Designing a minibinder for a CENP-V/GFA domain

How does a small helical protein grip a surface where aromatic rings lie among charged and polar groups? This site on a CENP-V/GFA domain-containing protein from Sphingomonadales, built largely from strands and loops, poses that problem. Its tyrosines offer nonpolar surface to cover, but any polar group buried along with them needs a partner to replace the water it loses.

The target sequence: MTEAVRHASCRCGQVRMTCTGEPIRVSVCHCRECKARSGSAFAAQVRFPAGQVRINGEEKAKMWQYTGASGNTADFFFCGTCGSGVWYRARPYHDAYAIPLGNFEPGHGFVPDYSVYEERMEPWVSIAGDGIEHYD

The starting minibinder, 89 residues long: NRKRELIRQIKRLIRQIKREGGERRMMSTIYKMMENIDVPGGERAGEALLRAARGEDDHDEDLDEELLERMIEVLEEILEEVRRRRRNQ

Predicted complex (target, then binder):
Amino acid sequence: MTEAVRHASCRCGQVRMTCTGEPIRVSVCHCRECKARSGSAFAAQVRFPAGQVRINGEEKAKMWQYTGASGNTADFFFCGTCGSGVWYRARPYHDAYAIPLGNFEPGHGFVPDYSVYEERMEPWVSIAGDGIEHYD
Amino acid sequence: NRKRELIRQIKRLIRQIKREGGERRMMSTIYKMMENIDVPGGERAGEALLRAARGEDDHDEDLDEELLERMIEVLEEILEEVRRRRRNQ
């Protein structure tokens, strides 16, 4: 059987991610910090094992390192031309990339595994789909 | 045995959080940790907490004490939040 192949990119197309197979997780988070970093009513991301991700145009990406209140850090990559976030990885790097779900081309077929901090979900939003775990 | 004591404390905290109606908030915190953005060592600790919350923690003895202590800190913060919310109702 042929493994699935999904394509994601920044808005301008210069930074591209090709993902084979199935992700580790697809997540939705409604917490304040995820809204702020995504600039959206909620954040949605797809986590793939690093060996399943091929990046083209990586040299055009910029990195911003975020240090949380507890001192842990994550590296957030974004396109230096158009500003689109393209992936993040926590330090020390595990073998995984977290890619904004919205960067994937239509038809990707991802459904969230869970939706968390729904107590903070915008009142006009709902996350629908079979098998999605919902938490506050 | 220091590790066994920490593991027992983790189990007690999880049971207490569940008893006080905090399970849904605990799970949100755990899954957020697995995104590894805002919590130090969060992915490993979050994965261990998820297993513990589901009763799938047979191998927690393989975790180092620092990780176990971090798990306890997280659970204590959750329990405090749960209790604070109940007092405000």

Every structure and outcome described here is a computational prediction, and none has been measured. Each variant is compared with the parent sequence, meaning the best design so far, and all substitutions are in the binder.

1. What follows from Tyr31→Val in helix 2, where the tyrosine lies against the target's Tyr114, Val116 and Tyr135 and hydrogen-bonds to its Glu133? The predicted loss is large, and the variant finds no reliable placement on the target. Valine is probably too small to cover this patch as a ring does.

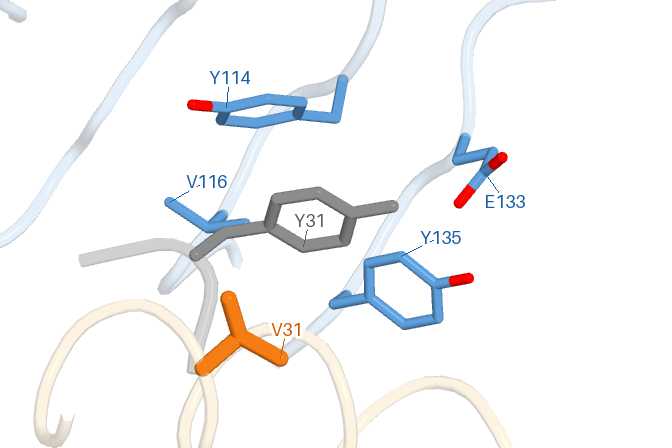
Tyr31→Val on the parent's pose, with the old side chain gray, the new one orange, and target residues Tyr114, Val116, Glu133 and Tyr135 blue. Each close-up shows one of several predicted models, with close polar atoms joined by dashes; the discussion ignores those that don't recur across predictions.

2. How does Arg54→Tyr fare in helix 3, where the arginine forms a salt bridge with target Glu133? It ranks far lower, and the modelled complex becomes uncertain. The likely cause is the missing positive charge.

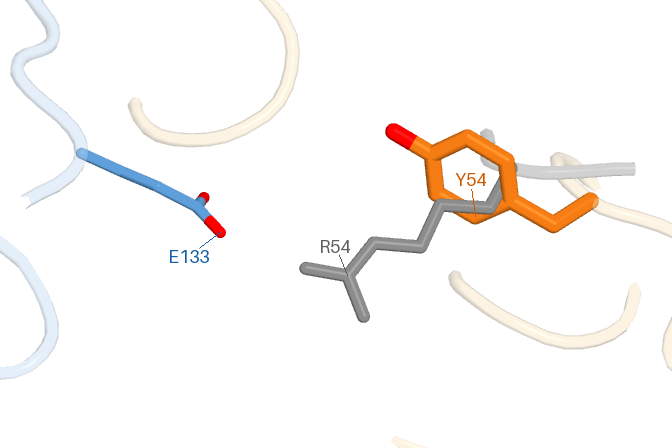
Arg54→Tyr on the parent's pose, beside target Glu133.

3. And Arg54→Asn, which replaces that same partner of target Glu133 with a small amide? This too ranks far worse, with no dependable binding mode. Two very different neutral residues give the same result, suggesting that this parent relies on the arginine's charge and reach.

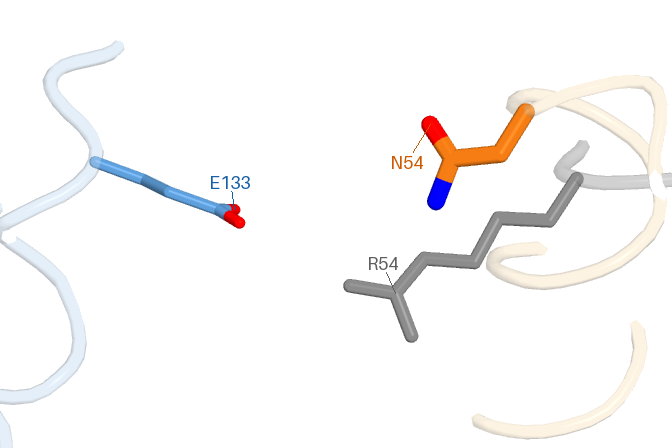
Arg54→Asn, shown with target Glu133.

4. What do Ser28→Gln, Arg70→Tyr and Arg85→Val do together? The serine, in helix 2, touches target Val116 and Tyr117 and hydrogen-bonds to the target backbone at Tyr117, Tyr135 and Asp136. In helix 4, Arg70 grazes target Ser70 and Arg85 pairs with target Glu119. The combination is predicted to be severely damaging and leaves no trustworthy pose. Glutamine may crowd the serine's niche, though its effect cannot be separated from the others.

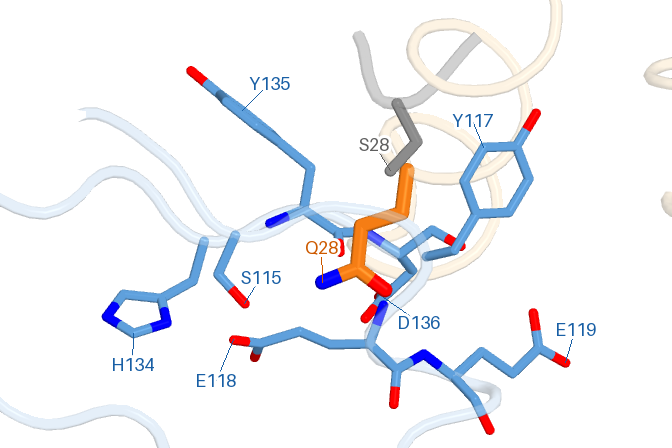
Ser28→Gln on the parent's pose, among target residues including Tyr117, Tyr135 and Asp136.

5. What of Arg24→Met, given that this helix 2 arginine forms a salt bridge with target Asp136 and hydrogen-bonds to the backbone of target His134? It is predicted to be tolerated, with no gain to carry forward. Methionine rests against target Tyr135 and Asp136, so packing may compensate for the lost polar contacts.

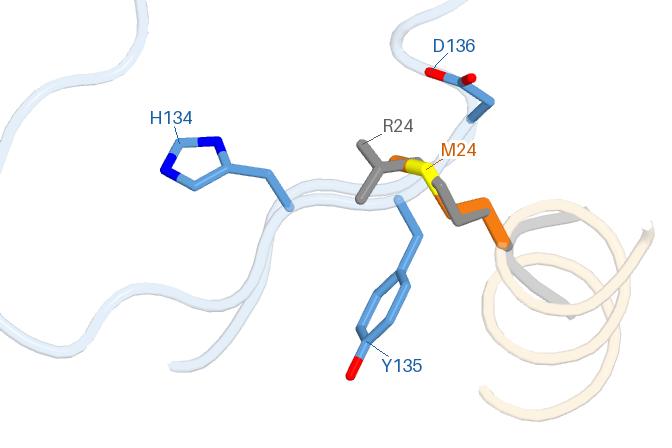
Arg24→Met near target His134, Tyr135 and Asp136.

6. Where does a variant with Glu35→Arg, Asn36→Ile and Arg44→Tyr rank? The glutamate ends helix 2 and hydrogen-bonds to target Ser27 and Gln45, the loop asparagine touches target Ala90, and the helix 3 arginine has no lasting partner. It ranks lower. In a shifted pose, the new arginine lies on the target's Cys29, Cys31 and Tyr117, the isoleucine on its Tyr88 and Ala90, and the tyrosine on its Tyr93. Charge reversal at position 35 is a plausible cause, but is not isolated.

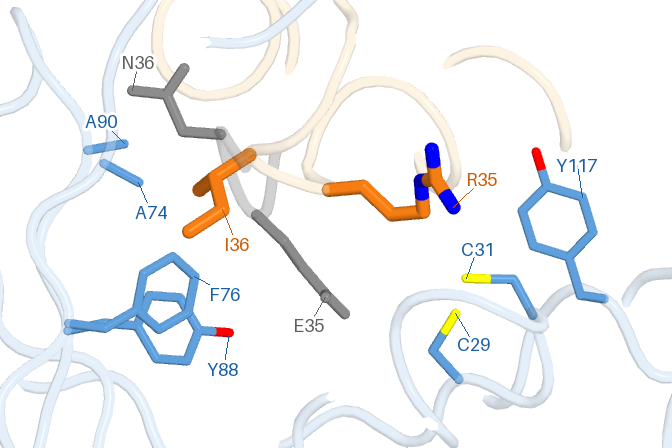
Glu35→Arg and Asn36→Ile with target residues including Cys29, Cys31, Tyr88, Ala90 and Tyr117.

7. What happens with Ser28→Asp, which puts a carboxylate where a hydroxyl bonds to the target backbone? Binding is predicted to weaken greatly, and no convincing arrangement remains. Aspartate, like the earlier glutamine, may be too large here, and it also cannot donate a hydrogen bond as serine does.

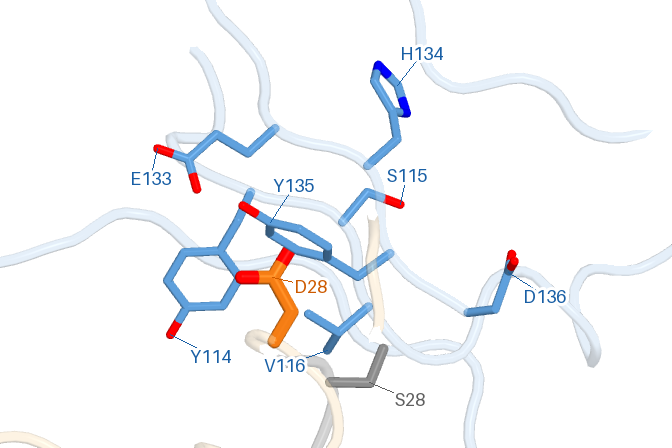
Ser28→Asp on the parent's pose, with target residues including Val116, Tyr135 and Asp136.

8. How does Met34→Phe compare, when the helix 2 methionine meets target Arg25 through packing and a backbone hydrogen bond? The ranking hardly moves, and the parent stays. Phenylalanine makes no persistent contact, while binder Arg85 picks up target Tyr117 and Asp136. The methionine's contacts appear replaceable.

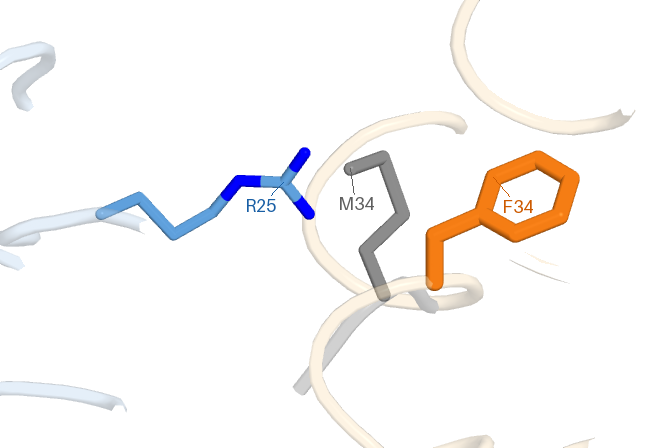
Met34→Phe beside target Arg25.

9. What comes of Arg24→Asn, Arg25→Trp and Tyr31→Trp, all in helix 2? The first arginine engages target His134 and Asp136, the second target Tyr117, Glu119 and Asp136, and the tyrosine covers the aromatic patch. The variant ranks level with the parent and is not kept. The pose shifts, with the asparagine on target Tyr135 and binder Trp25 unengaged. Binder Trp31 still covers target Tyr114, Val116 and Tyr135, which suggests that a ring matters more there than the hydroxyl.

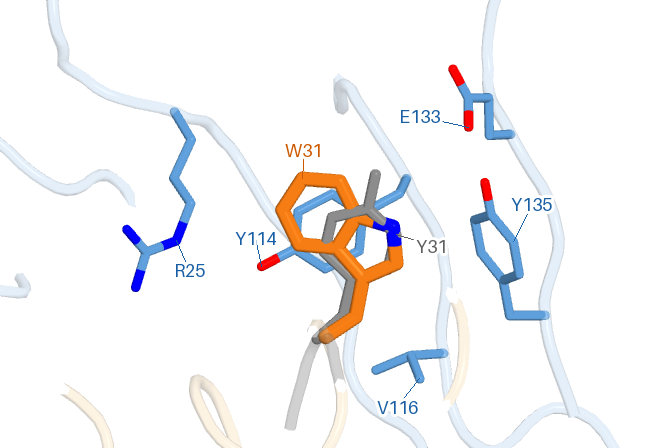
Tyr31→Trp with target Arg25, Tyr114, Val116, Glu133 and Tyr135.

10. What if the methionine beside target Arg25 becomes a branched residue, through Met34→Leu? The prediction is neutral, so methionine remains. Leucine finds no steady partner, and the binder shifts so that its Glu35 reaches target Arg47 and Tyr114. Position 34 seems to accept varied nonpolar side chains.

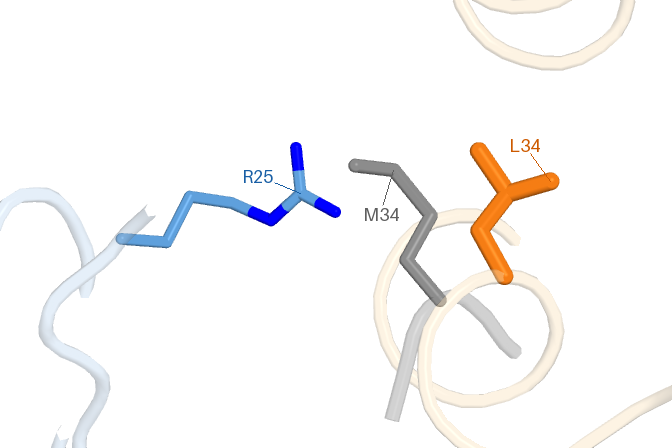
Met34→Leu beside target Arg25.

11. What does removing a methylene group do in Glu35→Asp, at the acid bonded to target Ser27 and Gln45? It brings a large predicted gain, and this variant becomes the parent sequence. Aspartate hydrogen-bonds to the target's Ser27 and Tyr114, sits against its Cys29 and Tyr114, and forms a salt bridge with its Arg47. The shorter side chain probably seats the charge better among these partners. Elsewhere, binder Arg24 and Ser28 settle onto target Tyr135, while the salt bridges from binder Arg24 and Arg25 to target Asp136 and Glu119 disappear.

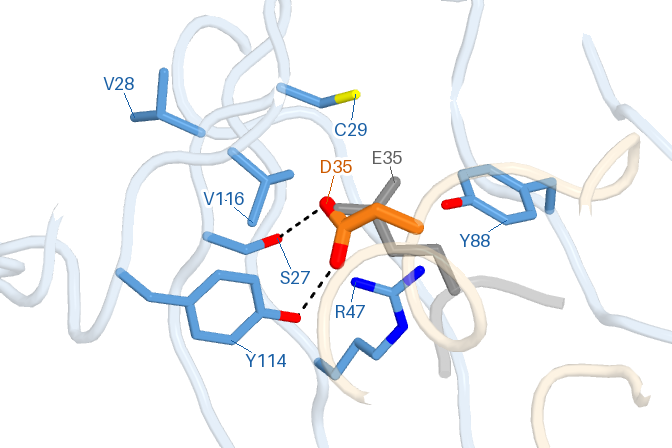
Glu35→Asp among target residues including Ser27, Cys29, Arg47 and Tyr114.

12. How does the new parent respond to Met27→Leu, at a helix 2 residue leaning on target Tyr135? Its rank is essentially unchanged, and the substitution is set aside. Leucine touches the same ring, so either nonpolar side chain apparently serves.

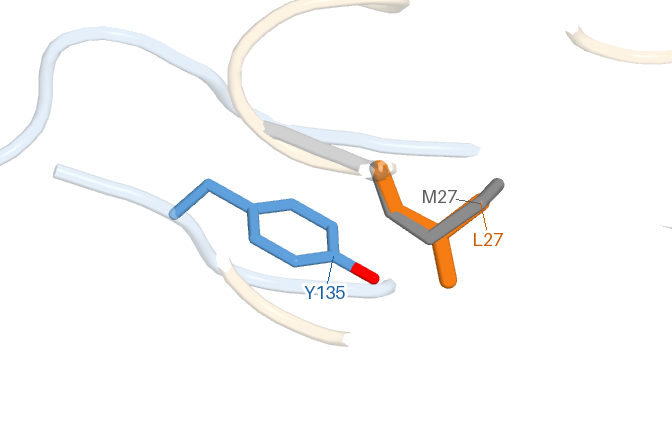
Met27→Leu next to target Tyr135.

13. What is the joint effect of Met34→Ile, Asn36→Asp and Val39→Tyr? The methionine now touches target Arg25 and Tyr114, with its backbone bonded to target Arg47. In the following loop, the asparagine touches target Cys31 and hydrogen-bonds to target Tyr117, and the valine's backbone bonds to target Asn72. The set is predicted to be advantageous, and all three join Asp35 in the parent sequence. Isoleucine keeps the backbone bond and packs against target Arg47, the new aspartate preserves the asparagine's contacts, and the tyrosine's backbone adds a bond to target Ser70. Binder Asp35 also reaches target Gln45, while binder Tyr31 releases target Glu133. The loop may be better seated, but no single substitution can take the credit.

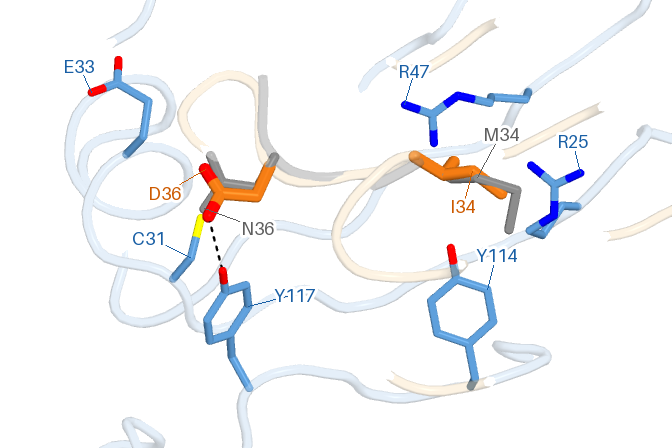
Asn36→Asp and Met34→Ile with target residues including Arg25, Cys31, Arg47 and Tyr117.

14. What does Arg44→Ala change, where the arginine rests on target His94? Neither gain nor loss is predicted, and arginine stays. Alanine only brushes the histidine, implying that this contact contributes little.

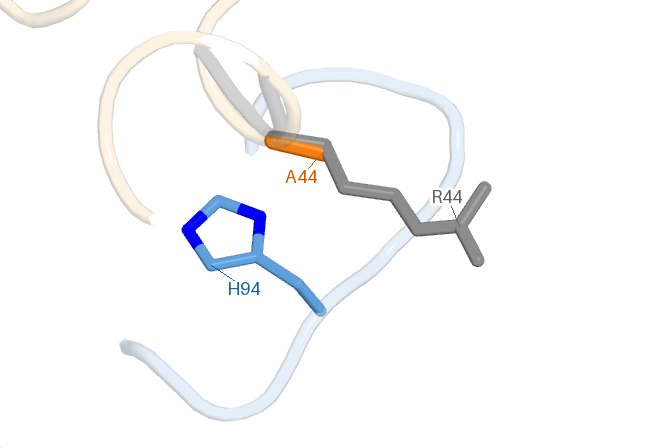
Arg44→Ala near target His94.

15. How do Arg24→Lys, Arg44→Tyr and Glu47→Asp fare together? The first arginine contacts target His134 and Tyr135, the second touches target His94, and the helix 3 glutamate pairs with target Arg25. They are predicted to be tolerated, without displacing the parent. Lysine loses the bond to target His134 but stays on Tyr135, tyrosine covers the other histidine, and aspartate keeps the salt bridge. Each seems to preserve most of its predecessor's role.

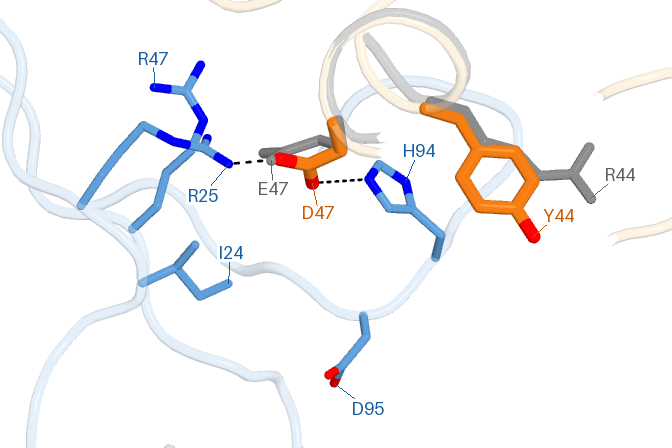
Glu47→Asp and Arg44→Tyr with target residues including Arg25, Arg47 and His94.

16. What about Lys32→Trp, Tyr39→Asn and Pro40→Thr? The helix 2 lysine lies across target Val116 and Tyr117, the tyrosine's backbone bonds to target Ser70 and Asn72, and the loop proline touches that serine. This variant ranks worse. Asparagine retains the backbone bonds, but tryptophan touches only target Tyr117, threonine makes glancing contact, and binder Asp36 loses its hydrogen bond to that tyrosine. Added bulk or a loop loosened by losing proline could be responsible.

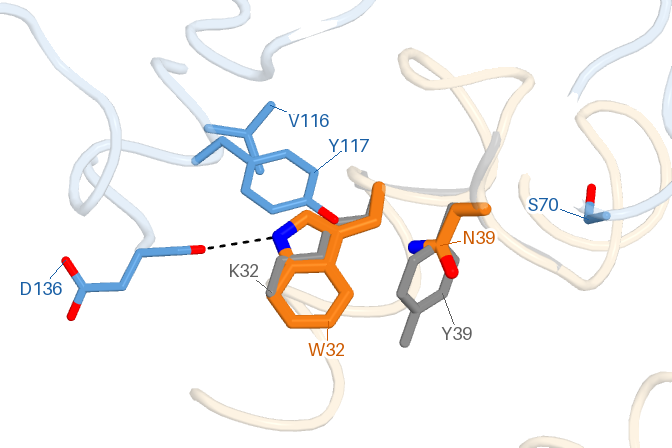
Tyr39→Asn and Lys32→Trp with target Ser70, Val116, Tyr117 and Asp136.

17. Where does Arg24→Val land, when the arginine lies on target Tyr135 and bonds to the backbone of target His134? It is predicted to weaken binding sharply. Valine holds no stable contact, the pose shifts, and binder Asp35 loses its packing on target Cys29 and its hydrogen bond to target Tyr114. Methionine, asparagine and lysine all reach target Tyr135 in their variants, so valine's short, β-branched shape, also unfavorable in helices, is a likelier cause than lost charge.

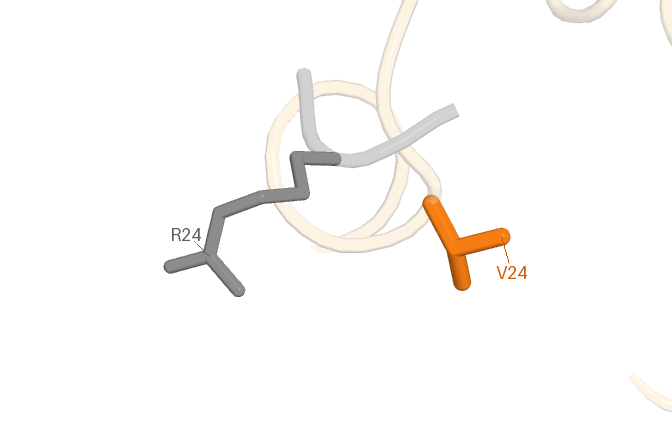
Arg24→Val with the parent laid onto the new pose and no target residue near enough to draw.

The best design overall is variant 13, which carries Met34→Ile, Glu35→Asp, Asn36→Asp and Val39→Tyr. It ranks far higher than the start, and its interface is predicted with confidence.

Its sequence: NRKRELIRQIKRLIRQIKREGGERRMMSTIYKMIDDIDYPGGERAGEALLRAARGEDDHDEDLDEELLERMIEVLEEILEEVRRRRRNQ

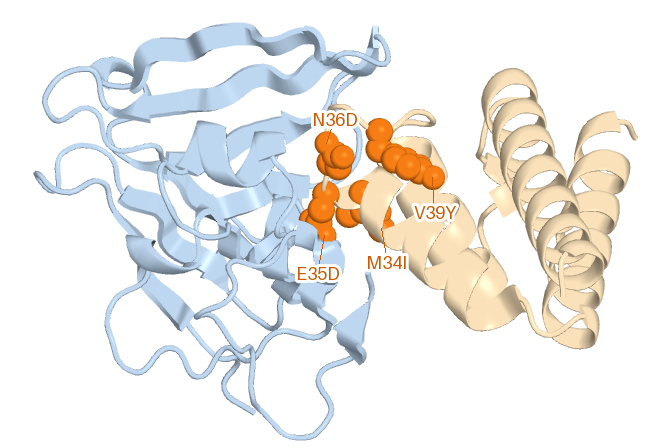
The final complex, with the target pale blue, the binder pale orange, and side chains that differ from the start as orange spheres.

What, then, does this target want? The predictions favor an interface carried by helix 2 and the loop after it. The clearest preference is for aspartate at binder position 35, among target Ser27, Gln45, Arg47 and Tyr114. Along the target's aromatic patch they favor a ring at 31, a small serine at 28, methionine or leucine at 27, and a side chain at 24 that reaches target Tyr135.

In the modelled loop, binder Asp36 meets target Tyr117, binder Ile37 lies against target Tyr66 and Phe76, and the backbone bonds to target Ser70 and Asn72. Keeping binder Lys32 and Pro40 is prudent, although neither is tested alone. Positions 34 and 44 appear permissive, and either acid at 47 can pair with target Arg25.

The predictions disfavor valine at 24 or 31, aspartate at 28 and, less certainly, glutamine at 28 or arginine at 35. They also disfavor neutral replacements for binder Arg54 in the starting design, although its salt bridge is absent from the final interface.